The target is the fructose-subfamily IIA component of a PTS system from Helcococcus kunzii, or possibly one domain of it. Proteins of this family relay phosphoryl groups during bacterial sugar uptake.

The target sequence is: MSIKELVDKKDIIFSDEITDKKDALYFLANHLYTNKVITDIDEFIKEVYRREEVGPTGFGKGVAIPHAKSNVVNETNLTILKLDKAIKWESIDSGDVNIIFLISVPEKNANQNHLRMLSKIAERLVDDEFISDLLKSNTSEEILKIL

The binder is a minibinder of 78 residues, and its starting sequence is: NKKKEEMKKDMEKILKEAAKNIGEKDFKKDLIKSLKKVKEKYGDEAKDLKDLLEEIKKVKNGEVMILLLLDFIYFEFN

The site on the target is built mainly from helices. One contributes R50, R51 and V54, and the stretch from A110 to V126 contributes a longer surface that includes N111, H114, L115, R116, L118, S119, A122 and E123. H67 and K69 come from strands, and F59 from a loop. The site therefore mixes basic side chains with nonpolar patches. The binder meets it with helix 3, the loop that follows, and helix 4. Structures and binding outcomes alike are computed, not measured, so every effect described here is a prediction. Each design is compared with the parent sequence, meaning the best design so far.

Should V to G at position 59 be made together with D to I at position 71, recognition of the target is predicted to deteriorate greatly, and the parent sequence is retained. In the parent, V59 lies in the loop against the target's E123, while D71, on helix 4, hydrogen-bonds to H67 and H114 and also touches L118. The model gives no reliable placement for the new residues. Isoleucine has no polar group with which to replace the hydrogen bonds of D71, which may contribute, but the two substitutions are not separated.

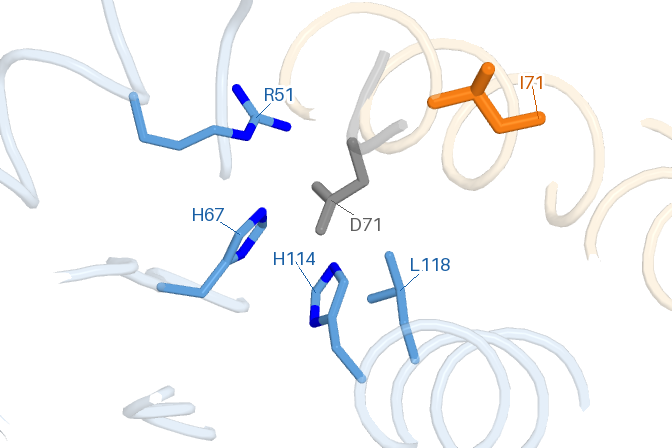
D71I laid onto the earlier design's pose near R51, H67, H114 and L118 of the target, with the old side chain gray, the new one orange and target residues blue. Throughout, dashed lines are the polar contacts of just the one model drawn; the text goes by what most predictions agree on, which may be fewer bonds.

Carrying L to Y at position 68 and D to P at position 71, the binder is predicted to form a much weaker interaction with the target than the parent sequence does, and the parent stays. L68, on helix 4, rests against the target's L118 and S119, and D71 holds H67 and H114 as before. Where the new side chains go is uncertain. Proline, like isoleucine, lacks a polar side chain, so the loss of the D71 hydrogen bonds is again a possible cause.

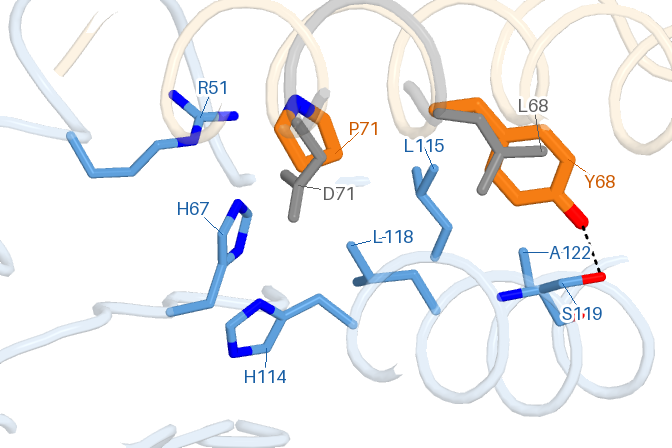
L68Y and D71P near H67, H114, L118 and S119 of the target.

For D to Y at position 51 with N to E at position 61, predicted binding is weakened relative to the parent sequence, which is kept. D51, on helix 3, makes only marginal contact with the target's Q112 and L115, and N61, in the loop, touches V126. No trustworthy arrangement emerges for either replacement, so the contacts leave the cause open.

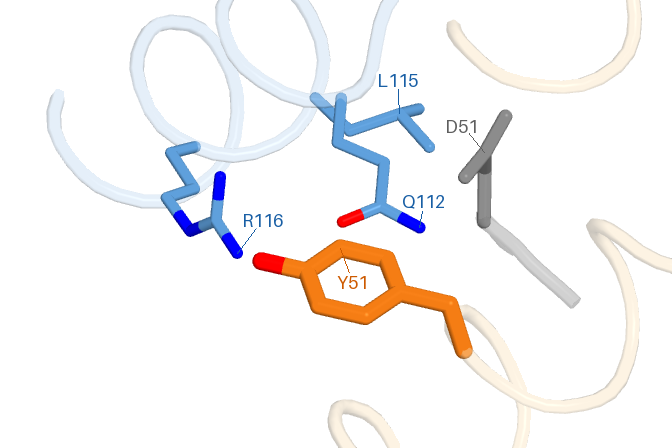
D51Y near Q112, L115 and R116 of the target.

The outcome of Y to D at position 74 is a predicted gain in binding to the target, and this design becomes the parent sequence. Y74, on helix 4, hydrogen-bonds to the target's E47 and to the backbone of K69, and lies against R51, V54 and A68. D74 gives these up, apart from the contact with V54, and forms a salt bridge with R50. The neighboring F75 also loses its contacts with A68 and V105. The gain despite fewer contacts is plausibly due to placing a negative charge beside a basic residue.

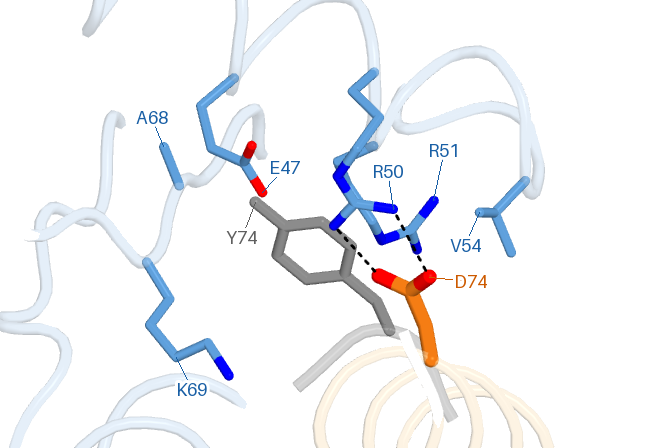
Y74D near E47, R50, R51, V54 and K69 of the target.

Following E to D at position 55 and L to N at position 70, the complex with the target is predicted to be far less stable, so the parent sequence is unchanged. E55, on helix 3, touches the target's L115 and R116 and hydrogen-bonds to S119, while L70, on helix 4, covers V54. The new contacts cannot be read with confidence. Aspartate keeps the charge of glutamate but is shorter, and may reach S119 less well. The change at L70 could matter as much.

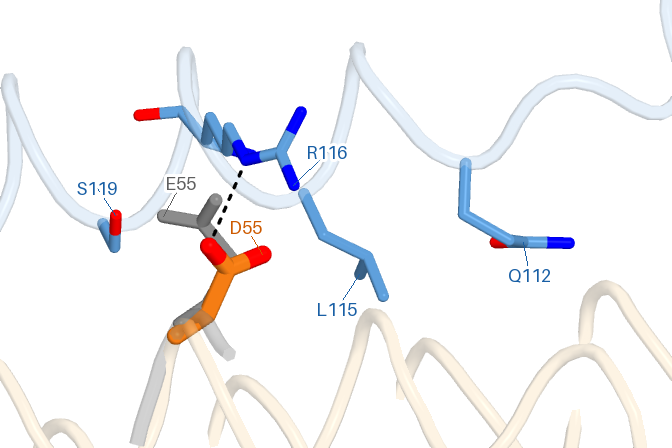
E55D near Q112, L115, R116 and S119 of the target.

Should E to W at position 55 be made along with N to Y at position 61, recognition of the target is predicted to deteriorate greatly, and the parent sequence stands. E55 has the contacts just described. N61 touches V126 and, through its own backbone, hydrogen-bonds to E123. Neither aromatic residue can be placed dependably. Both are much larger than the residues they replace, and may be too bulky here, though their effects cannot be told apart.

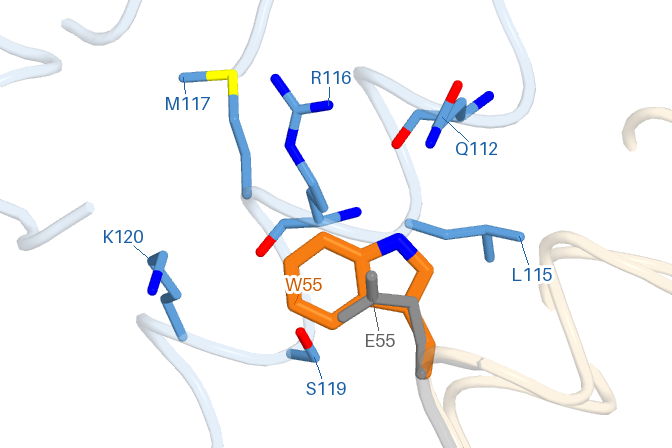
E55W laid onto the earlier design's pose near L115, R116 and S119 of the target.

Carrying E to N at position 55 and F to T at position 75, the binder is predicted to interact with the target much more weakly than the parent sequence, which is retained. The first substitution again alters the residue that contacts L115, R116 and S119. F75, on helix 4, lies against the target's K69 and hydrogen-bonds to it through the binder's backbone. The model does not settle where N55 or T75 sits. Threonine is smaller than phenylalanine and probably covers less of the target, but this does not isolate its share of the loss.

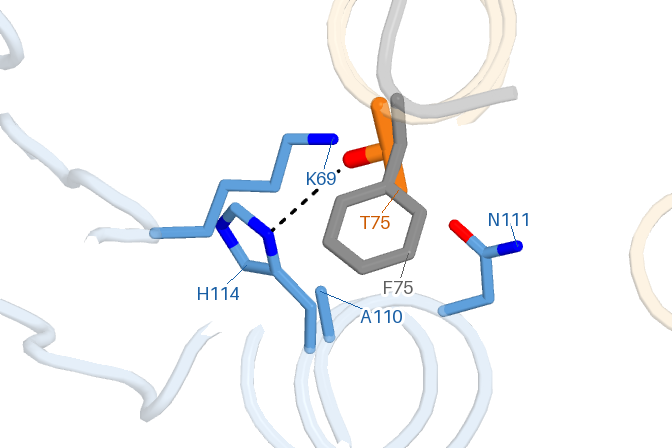
F75T near K69, A110, N111 and H114 of the target.

With D to Y at position 71 and F to Y at position 75, predicted binding is weakened relative to the parent sequence, which stays in place. D71 now forms a salt bridge with the target's R51 besides its hydrogen bonds to H67 and H114. Y71 keeps only the bond to H114, although it touches H67, H114, L115 and L118. Y75 retains the backbone hydrogen bond to K69 and gains contact with V105 and H114. Elsewhere, K60 and N61 lose their backbone hydrogen bonds to E123. Tyrosine is normally uncharged, so the lost pairing with R51 is a likely contributor.

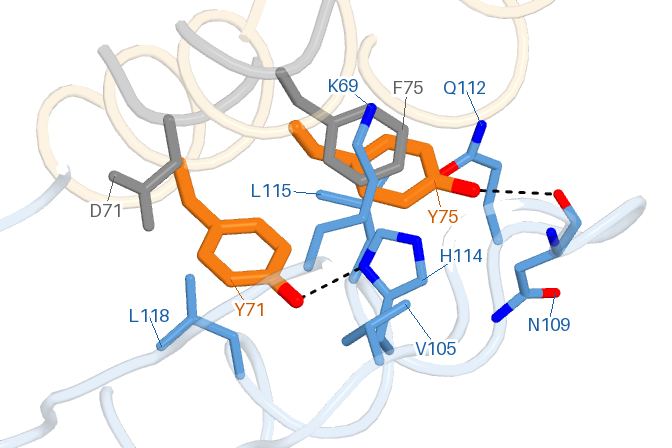
D71Y and F75Y near K69, V105, H114, L115 and L118 of the target.

The outcome of V to N at position 64 with D to Q at position 74 is a large predicted loss of binding to the target, and the parent sequence remains. V64, on helix 4, touches the target's A122 and E123. N64 still touches A122 and adds hydrogen bonds to its backbone and to E123. Q74 keeps the contact with V54 but not the salt bridge with R50. Glutamine is uncharged, so it gives up that attraction and gains no new contact in return, which may outweigh the added bonds at N64.

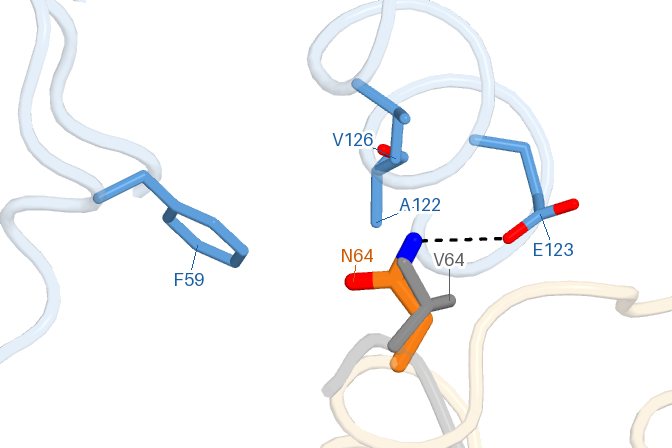
V64N near F59, A122, E123 and V126 of the target.

Following L to S at position 67, the complex with the target is predicted to be less stable, and the parent sequence is kept. L67, on helix 4, covers the target's L118, whereas S67 makes only slight contact with it. Serine is smaller and polar, which probably suits a leucine neighbor poorly. As this is the only substitution, the predicted loss belongs to position 67.

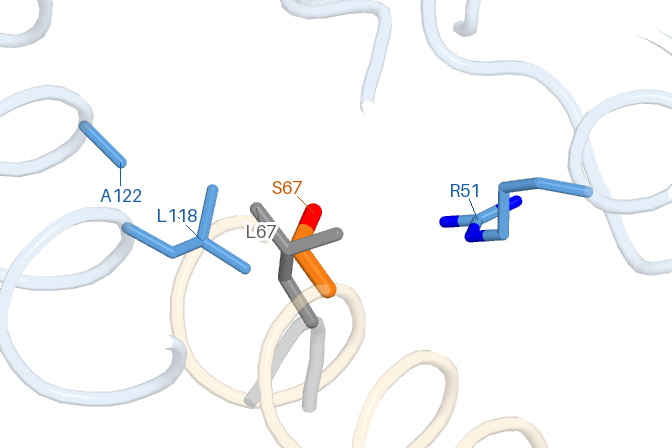
L67S near R51, L118 and A122 of the target.

Should L to V at position 68 and D to N at position 71 be made, recognition of the target is predicted to deteriorate, so the parent sequence carries on. L68 touches L115, L118 and S119, but the smaller V68 reaches only S119. N71 hydrogen-bonds to R51 and H67, yet loses the salt bridge with R51 and all contact with H114. Less nonpolar cover and a missing charge could both contribute, and this design cannot rank them.

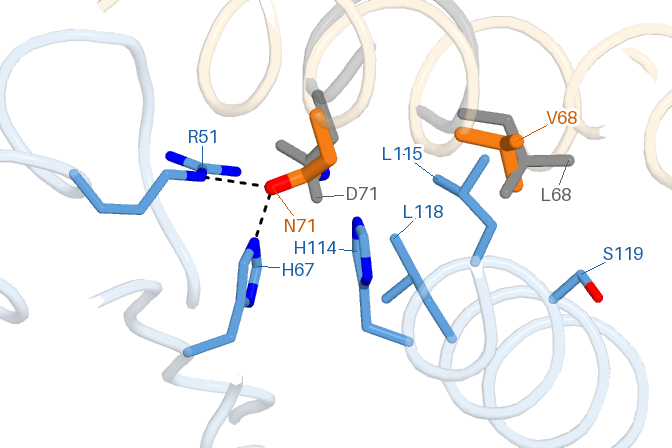
L68V and D71N near R51, H67, H114, L115 and L118 of the target.

Carrying E to Q at position 55, the binder is predicted to form an interaction with the target that matches that of the parent sequence, which is not replaced. Q55 still touches L115 and R116, keeps the hydrogen bond to S119 and adds contact with that residue. Elsewhere, F75 gains V105 and V64 loses E123. Glutamine is close to glutamate in size but neutral, so a negative charge at position 55 appears dispensable.

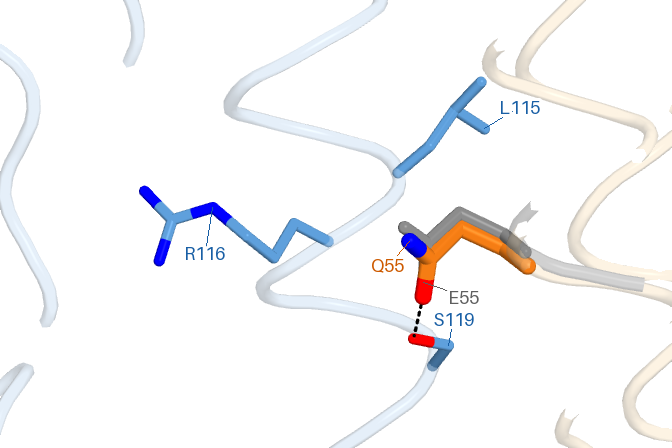
E55Q near L115, R116 and S119 of the target.

For F to D at position 72, predicted binding is greatly weakened relative to the parent sequence, which is retained. F72, on helix 4, lies against the target's N111 and L115. The model finds no dependable position for D72. A small, charged side chain is a poor substitute for an aromatic ring beside leucine, which probably explains much of the loss. No other substitution is involved.

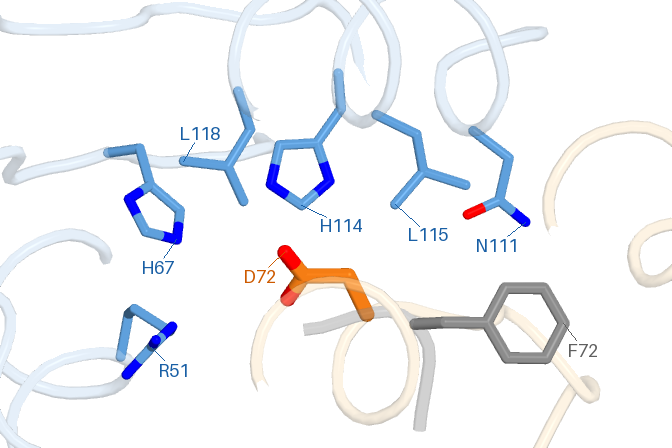
F72D laid onto the earlier design's pose near N111, H114, L115 and L118 of the target.

The outcome of E to H at position 55 with K to Y at position 60 is a large predicted loss of binding to the target, and the parent sequence stays. E55 makes its usual contacts with L115, R116 and S119, while K60, in the loop, hydrogen-bonds to E123 through its backbone. Neither new residue has a clear placement. Histidine differs from glutamate and glutamine in shape, and may not recover the bond to S119, but Y60 could equally be responsible.

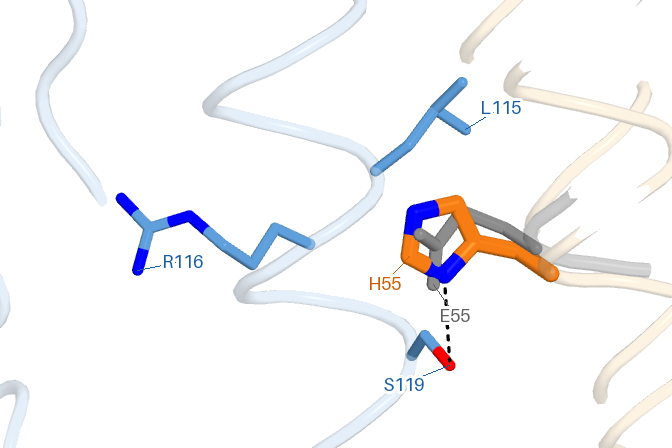
E55H near L115, R116 and S119 of the target.

Following N to S at position 61 and D to G at position 71, the complex with the target is predicted to be far less stable, leaving the parent sequence as it is. N61 supplies a backbone hydrogen bond to E123 and contact with V126. D71 supplies the salt bridge with R51 and the bonds to H67 and H114. The resulting interface is not resolved, but glycine has no side chain with which to make the interactions of D71. That loss is a probable cause, with the part played by S61 unknown.

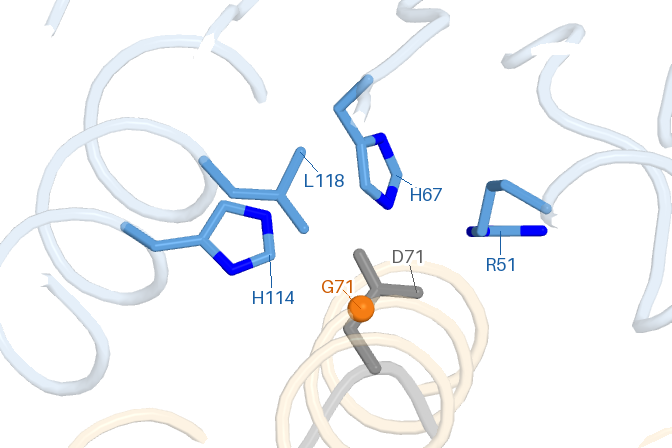
D71G near R51, H67, H114 and L118 of the target.

Should D to W at position 71 be made, recognition of the target is predicted to deteriorate greatly, and the parent sequence is kept. W71 touches H67, I103, H114, L115 and L118, more residues than D71 does, but has neither the salt bridge with R51 nor the hydrogen bonds to H67 and H114. L67 gains F59, while L70 loses V54, and K60 and N61 lose their backbone bonds to E123. With one substitution made, the result suggests that added aromatic surface does not compensate for the missing acid.

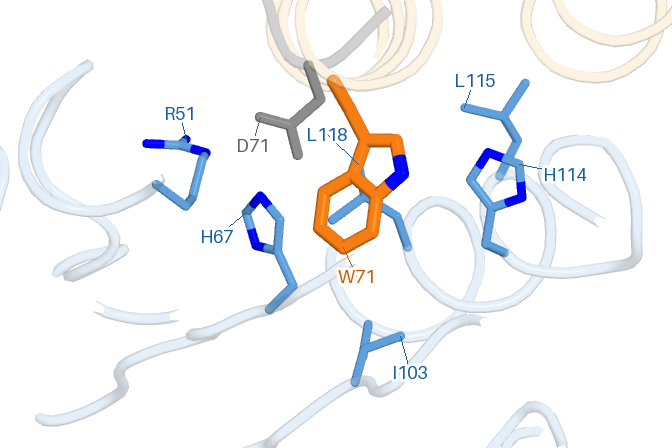
D71W near R51, H67, I103, H114 and L118 of the target.

Carrying D to F at position 74 and F to Y at position 75, the binder is predicted to form a stronger interaction with the target than the parent sequence, and it becomes the new parent. F74 exchanges the salt bridge with R50 for contact with R50, R51 and V54. Y75 touches R51, H67, K69 and H114, and its side chain hydrogen-bonds to the backbone of H67, though the backbone bond to K69 is lost. The large aromatic surface at position 74 may offset the missing charge, but the gain belongs to the pair.

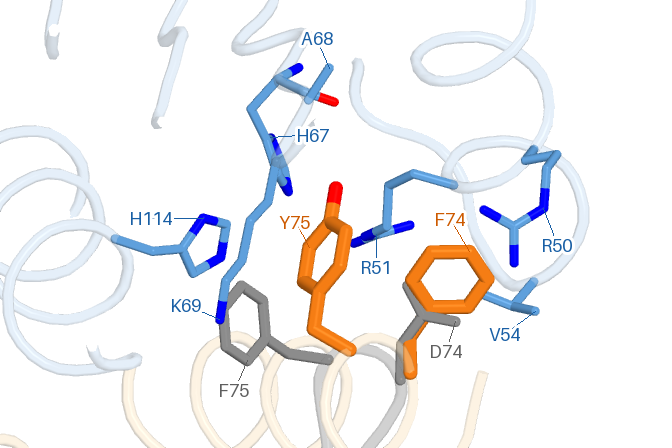
D74F and F75Y near R50, R51, V54, H67, K69 and H114 of the target.

For D to T at position 51 and Y to I at position 75, predicted binding is greatly improved relative to the parent sequence, and this design replaces it. D51 touches only Q112, whereas T51 also touches L115. I75 gives up R51, H67 and the bond to the backbone of H67, regains the backbone hydrogen bond to K69, and lies against A110, N111 and H114. Elsewhere, E54 forms a salt bridge with R116. Isoleucine is nonpolar and plausibly suits A110, but the two substitutions cannot be credited separately.

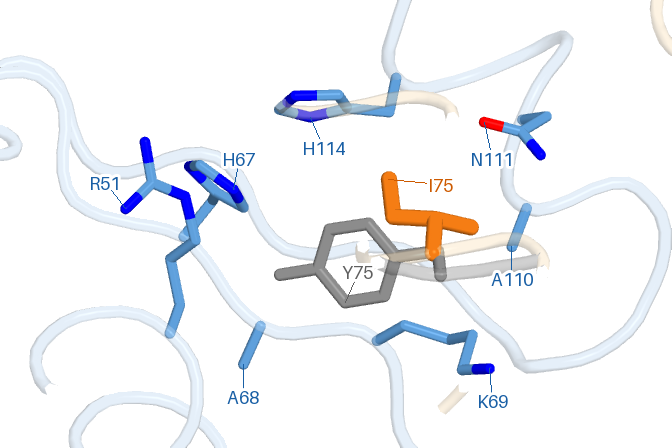
Y75I near H67, K69, A110, N111 and H114 of the target.

The outcome of L to E at position 68 with E to D at position 76 is a large predicted loss of binding to the target, so the parent sequence is retained. L68 touches L115, L118 and S119, and E76, near the end of helix 4, hydrogen-bonds to N111. The new side chains are not placed reliably. A charged group facing two leucines is a likely penalty, although the shorter D76 may also contribute.

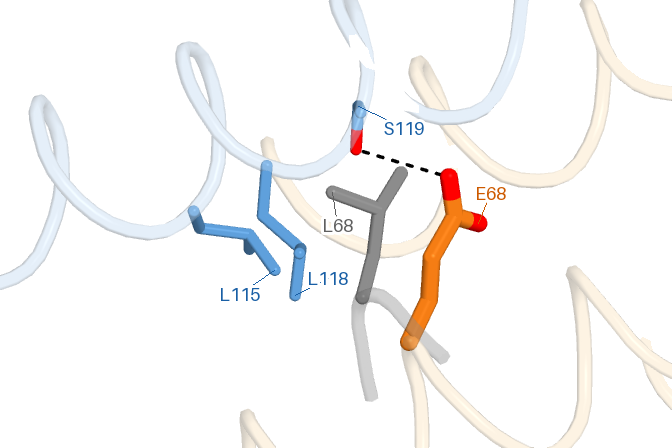
L68E near L115, L118 and S119 of the target.

The overall best is the design that introduced T51 and I75. It differs from the starting sequence by D to T at position 51, Y to F at position 74 and F to I at position 75, and is predicted to bind far better than the start. Its sequence is: NKKKEEMKKDMEKILKEAAKNIGEKDFKKDLIKSLKKVKEKYGDEAKDLKTLLEEIKKVKNGEVMILLLLDFIFIEFN

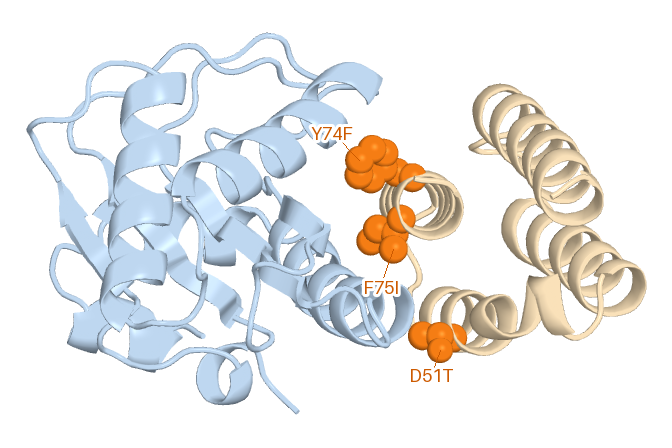
The whole final complex, with the target pale blue, the binder pale orange and the side chains that differ from the start shown as orange spheres.

Taken together, the predictions favor a binder whose helix 4 presents an acid at position 71, flanked by nonpolar residues. D71 answers R51, H67 and H114, and all six replacements tried there accompany a loss; tryptophan, tested alone, gives the clearest evidence. Leucine is favored at position 67, against L118, and an aromatic residue at position 72, against N111 and L115; polar or charged replacements there fail in single substitutions. Leucine also looks best at position 68, where a smaller, a larger and a charged residue all accompany losses, though always with a second change.

Position 74 is more permissive. Aspartate improves on tyrosine by itself, and phenylalanine does better still when paired with a change at position 75, so either a charge for R50 or a broad surface over R50, R51 and V54 seems workable. At position 75, isoleucine belongs to the best combination, while tyrosine appears in both a better and a worse design, so its value depends on its partners or remains unclear.

On helix 3, position 55 favors a side chain of glutamate's length that can hydrogen-bond to S119, with or without charge. Shorter or ring-bearing replacements are best avoided, although each was tested with another change. Threonine at position 51 is promising but not isolated. V59, K60, N61, V64, L70 and E76 are sensibly left alone, since every change there accompanies a loss, yet none was tested singly. Above all, the predictions advise against trading the acid at position 71 for bulk, or placing polar groups against L115 and L118.